# Minibinder mutations against a putative pre-16S rRNA nuclease

The target is a putative pre-16S rRNA nuclease from candidate-phyla bacteria.

Target sequence: MNILALDVGTKKTGAALSSDGTTIALDTITHDSVDELVGKILELISERQIDKIVLGLPYLLSGIEGEQAEFVRSVEEKLVSNNIDVILLDERYTTPKSTENDQNKAAACSILAIYEDKQKS

Starting binder sequence: QRTLTEEEVDEYVGNKEEMEWLREILLNRPLSDSLKSALIIFVRAYPDYFGENAEKLIQAIEQAQ

Predicted complex (target, then binder):
Amino acid sequence: MNILALDVGTKKTGAALSSDGTTIALDTITHDSVDELVGKILELISERQIDKIVLGLPYLLSGIEGEQAEFVRSVEEKLVSNNIDVILLDERYTTPKSTENDQNKAAACSILAIYEDKQKS
Amino acid sequence: QRTLTEEEVDEYVGNKEEMEWLREILLNRPLSDSLKSALIIFVRAYPDYFGENAEKLIQAIEQAQ
Repeated sequence: MNILALDVGTKKTGAALSSDGTTIALDTITHDSVDELVGKILELISERQIDKIVLGLPYLLSGIEGEQAEFVRSVEEKLVSNNIDVILLDERYTTPKSTENDQNKAAACSILAIYEDKQKS
Repeated sequence: QRTLTEEEVDEYVGNKEEMEWLREILLNRPLSDSLKSALIIFVRAYPDYFGENAEKLIQAIEQAQ
């Protein structure tokens, strides 16, 4: 099973792939819109034979969804309309990112790690 | 077969709230090879935070079951 974890931002999305018992970080995806991001995700799905997408879902400190969560849900909706298996993962616990490329990749890896850890039970 | 102890996790990861997910995973056995790979990539991306403990933590993750 090939699982792609995504840390979706408005301009940059971190990506990590779990395949064949290992995890690798993929190049950070840059985009200016939901449609551009979805197009690039669909290319990755085809190129890497992705079976499942895990999207991080950011909440406000109040526990309410804000503009970033709305962006993620728009991505989810378009992926689901393309028959992609999508899981949302709560990100309220996450490590703050800097603008460094390694930390975008690390954020996607943390999403994947949390998802895989939850699957143990 | 190696288990990361709570003392090792406290020493290498510290007690910051933003690292609590990492502490919880490291103490929740077993660690699959895919999970280990993801955690090692994360640790390597924060060298200023982990400092000298980065290599020690990575070795402990690699040796864990």

Every structure and every effect on binding described here comes from computation, not experiment.

## R29K

R29K is predicted to bind worse than the starting design. Arginine and lysine at this binder loop position both only graze target K120, so local contacts do not explain the drop. Elsewhere, binder Y46 loses its hydrogen bond to the backbone of target P96.

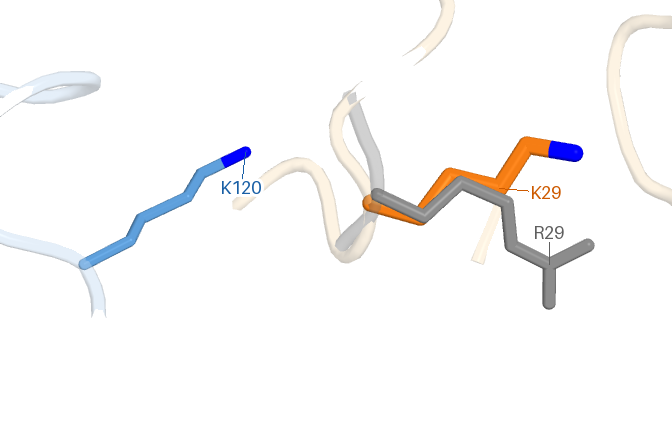
R29K beside target K120, with the old side chain in gray, the new one in orange and target residues in blue. Throughout, dashed lines are the polar contacts of just the one model drawn; the text goes by what most predictions agree on, which may be fewer bonds.

## S34K

Predicted binding falls sharply with S34K. In the binder's third helix, S34 hydrogen-bonds to target S18, T23 and E116, and its backbone pairs with that of G21. The lysine candidate cannot be placed reliably on the target, probably because a long side chain does not fit this close polar network.

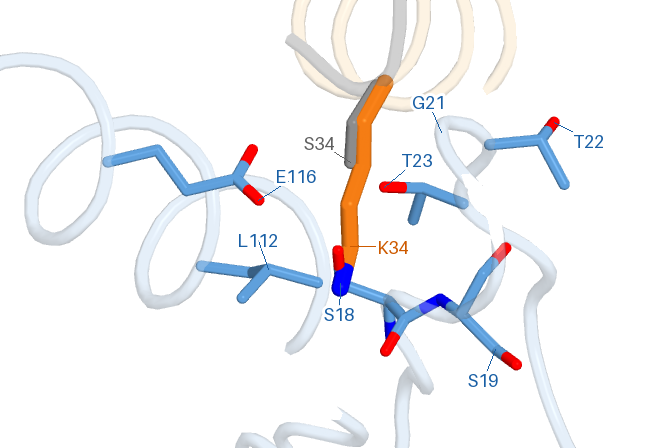
S34K laid onto the earlier design's pose, near target S18, G21, T22, T23 and E116.

## D33N

D33N scores above the starting design and becomes the running best. Both residues, early in the third helix, make only glancing contact with target G21. Removing a negative charge may help, but the contacts show no clear cause.

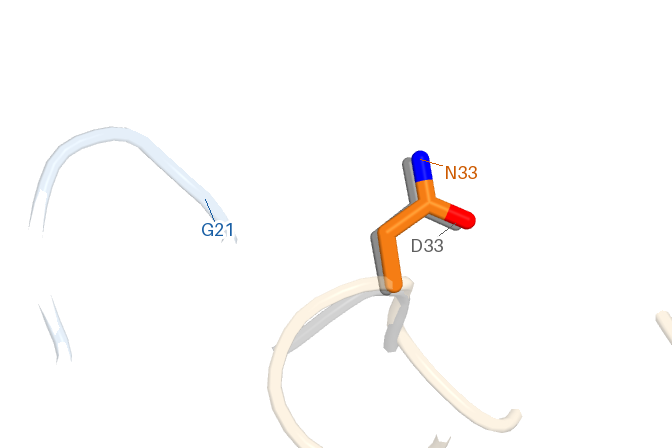
D33N beside target G21.

## M19F

M19F is predicted to boost binding and is carried forward with D33N. Like methionine, the phenylalanine in this binder loop rests against target T95, and neighboring binder E18 gains a backbone-to-backbone hydrogen bond with that threonine. The more rigid ring may help settle the loop.

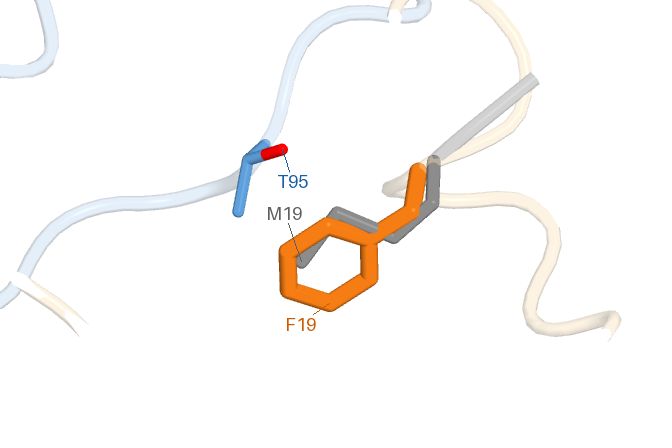
M19F beside target T95.

## A45G

A45G scores below the running best. Binder A45, in the third helix, sits against target D102, whereas glycine merely brushes D102, Q103 and A106. Binder Y46 gains contact with A106, but E18 loses its backbone pairing with T95. The methyl group probably supplies both packing and helix stability.

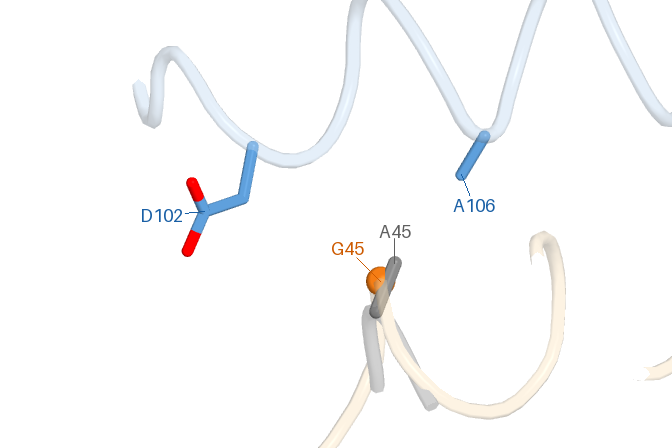
A45G with target D102 and A106.

## A38I

The A38I candidate is predicted to bind much worse. Binder A38 lies against target T23 from the middle of the third helix, and with isoleucine there is no dependable bound model. A branched side chain may be too large for the gap.

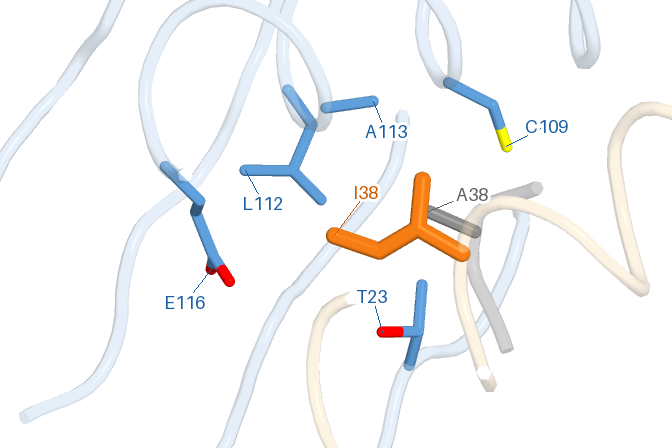
A38I among target T23, C109, L112, A113 and E116.

## A38N

A38N also scores far below the running best. Alanine's contact with target T23 again gives way to an uncertain placement of the binder. Since a polar and a nonpolar replacement fare alike, size is the likelier constraint.

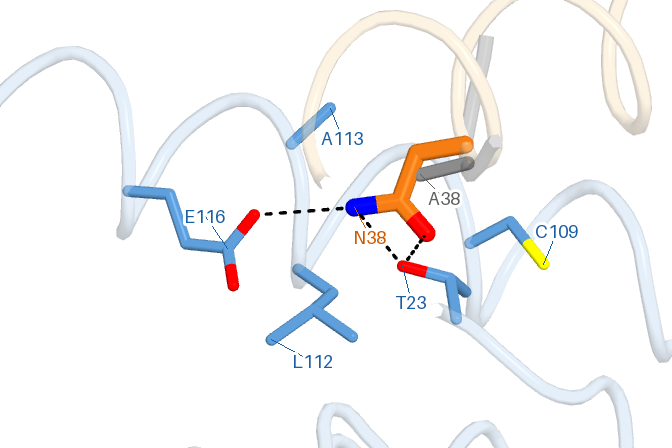
A38N among target T23, C109, L112, A113 and E116.

## E18D

E18D is predicted to diminish binding greatly. Binder E18 lies along target T95 and P96 and hydrogen-bonds to T95 through its backbone. Aspartate retains a backbone hydrogen bond and the P96 contact, but loses the backbone pairing and packing with T95; binder Y46 also loses its bond to P96. The charge is unchanged, so glutamate's length seems to matter.

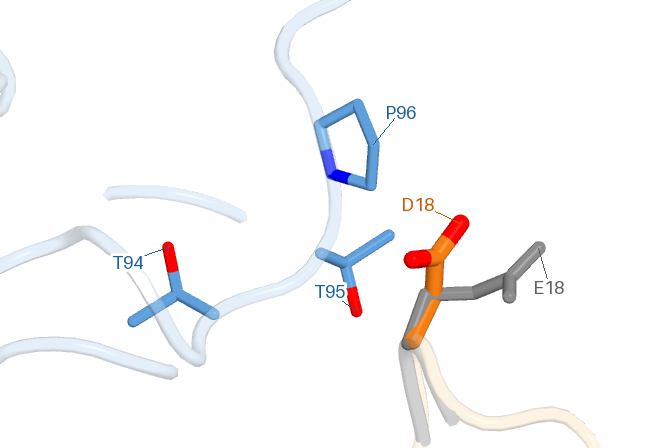
E18D with target T94, T95 and P96.

## I25Y

With I25Y, the design is predicted to bind far worse. Isoleucine in the binder's second helix nestles against A113, I114 and D117 on a target helix. The tyrosine candidate has no trustworthy docked structure, suggesting that this largely nonpolar patch cannot accommodate the long ring.

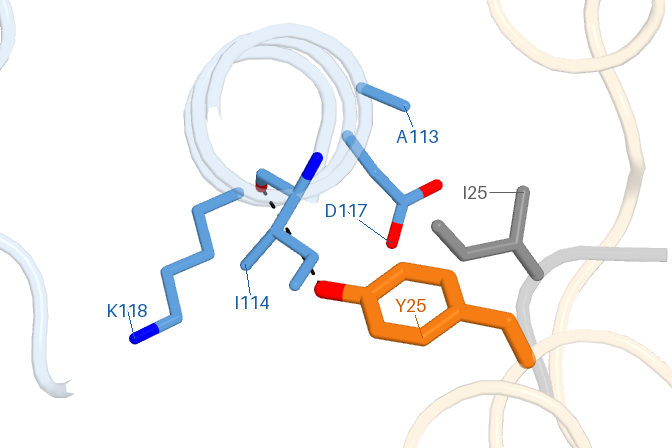
I25Y with target A113, I114, D117 and K118.

## E18A

E18A scores well below the running best. Alanine only skims the target loop from Y93 to P96, losing glutamate's packing and the backbone hydrogen bonding to T95. The bond from binder Y46 to P96 disappears too. Together with E18D, this suggests that a longer side chain holds the two loops together.

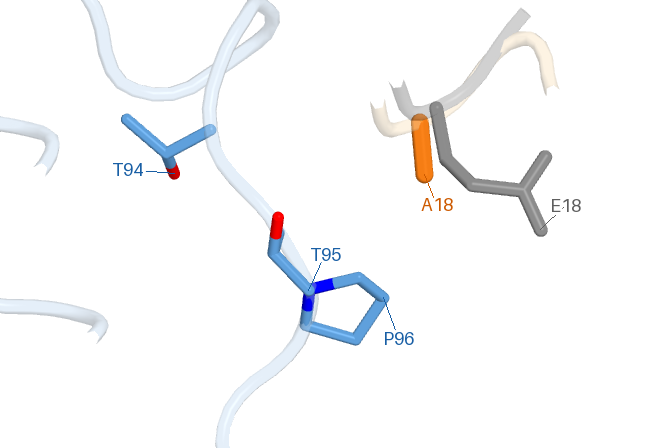
E18A with target T94, T95 and P96.

## I41L

I41L is predicted to diminish binding substantially. From the third helix, binder I41 contacts target I24, A25 and C109. Leucine keeps I24 and C109 but trades A25 for T23. The side chains are isomers, so the fit against this target strand probably depends on where they branch.

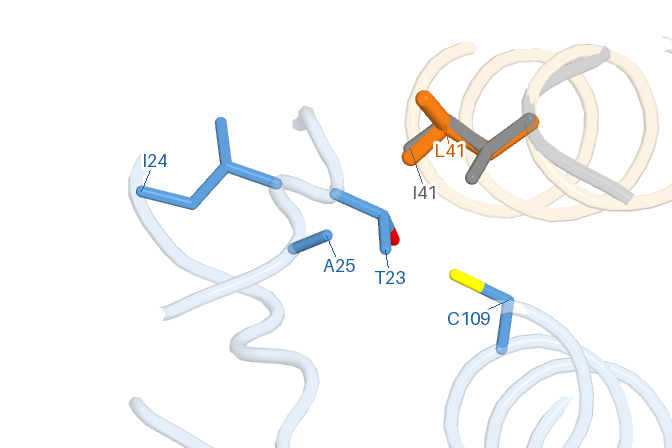
I41L with target T23, I24, A25 and C109.

## Y46W

Y46W scores far below the running best. In the loop after the third helix, binder Y46 contacts target T95 and Q103 and hydrogen-bonds to the P96 backbone. Tryptophan lies against P96 and Q103 but loses that bond and the T95 contact. Binder E18 and W21 also lose their hydrogen bonds to T95, so the larger ring may disturb the whole cluster.

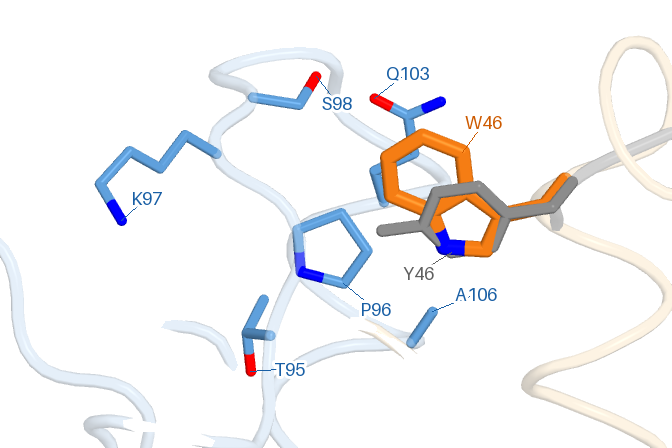
Y46W with target T95, P96, K97, Q103 and A106.

## E20R/L35M

E20R/L35M is predicted to bind better and joins D33N/M19F in the running best. Binder position 20, in the second helix, has no lasting target contact with either residue. In the third helix, L35 touches target A113, while the flexible methionine reaches E116, D117 and K120. Binder L39 now meets A113, and A38 gains C109. Broader packing could explain the gain, but the charge reversal may contribute, and neither mutation is tested alone.

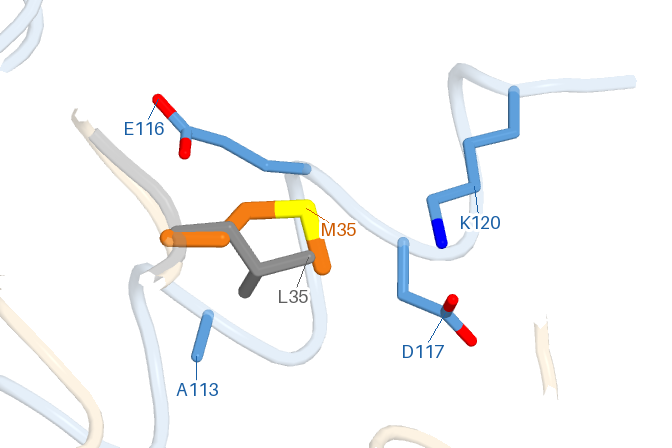
L35M with target A113, E116, D117 and K120.

## P30Y

The P30Y candidate is predicted to bind much worse than the running best. Tyrosine preserves this binder loop position's backbone hydrogen bond to target K120, and binder R29 gains a salt bridge with D117. However, binder N28 loses its hydrogen bonds to D117 and K120. Proline's rigidity may be what keeps N28 in place.

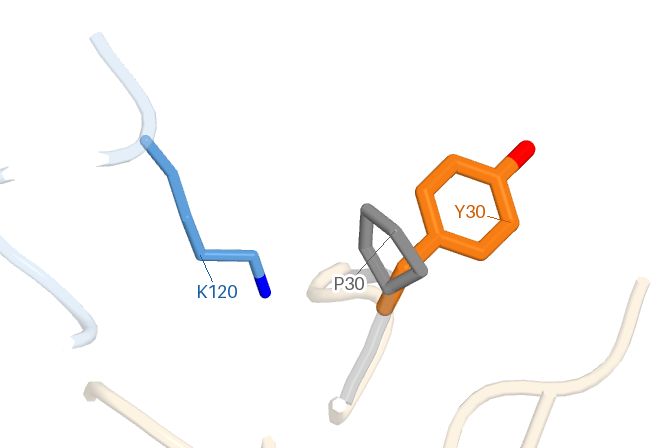
P30Y beside target K120.

## S32G

S32G is predicted to diminish binding markedly. Serine in the same binder loop lightly touches target E116, and glycine grazes K120 instead. Binder N28 and M35 lose interactions with K120, and A38 loses C109, while M35 gains A113 and A45 gains Q103. These scattered changes suggest that a looser loop lets the third helix shift.

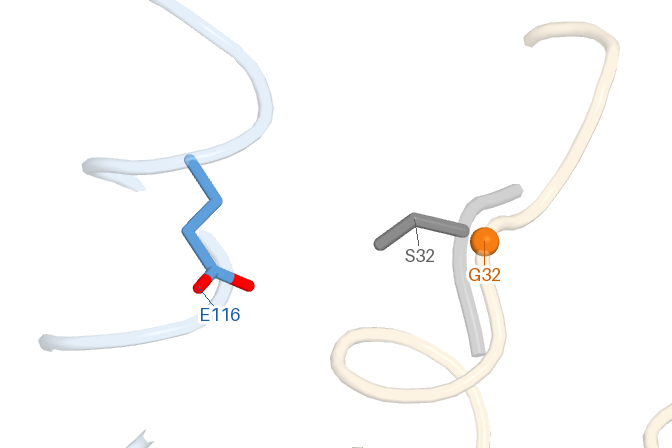
S32G beside target E116.

## E18H/Y46N

E18H/Y46N scores far below the running best. The original binder residues flank target T95, with E18 also contacting P96 and Y46 contacting Q103. Histidine and asparagine may cover this surface poorly, but the candidate has no reliable bound arrangement, and their effects cannot be separated.

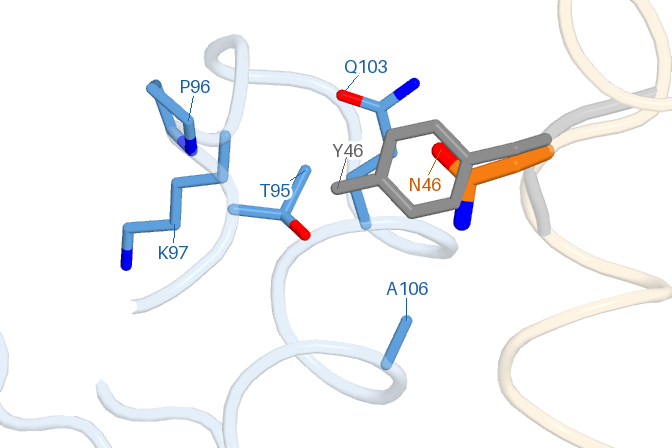
Y46N laid onto the earlier design's pose, near target T95, P96, K97, Q103 and A106.

## Final design

The best design overall carries M19F/E20R/D33N/L35M. It is predicted to bind far better than the starting design, and its interface is modelled with confidence.

Final binder sequence: QRTLTEEEVDEYVGNKEEFRWLREILLNRPLSNSMKSALIIFVRAYPDYFGENAEKLIQAIEQAQ

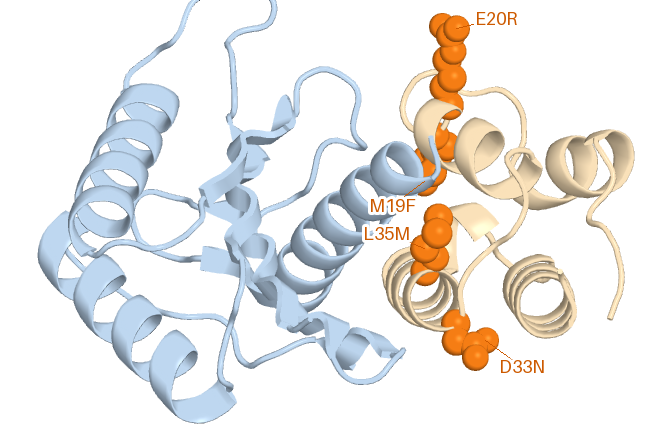
The final complex, with the target in pale blue, the binder in pale orange and side chains that differ from the start as orange spheres.

## What the target wants from a binder

Around target T95 and P96, the predictions favor glutamate at binder position 18, phenylalanine at 19 and tyrosine at 46. Binder W21 and F42, neither of them varied, link T95 to the adjacent target helix. Shortening E18 or enlarging Y46 is strongly disfavored.

Along target C109 to K120 and the nearby strand, they favor closely fitting nonpolar side chains: isoleucine at binder positions 25 and 41, and alanine at 38. Methionine at 35 is favored in combination with R20. Extra bulk at 25 or 38 is best avoided, as is even leucine at 41.

At the polar site formed by target S18, T23 and E116, the modelled interface favors a small hydrogen-bonding serine at binder position 34 over lysine, with asparagine preceding it. Binder N28 bonds to target D117 and K120, apparently supported by P30 and S32. The predictions also favor keeping R29 and avoiding glycine at 32 or 45, so even residues with little target contact deserve care.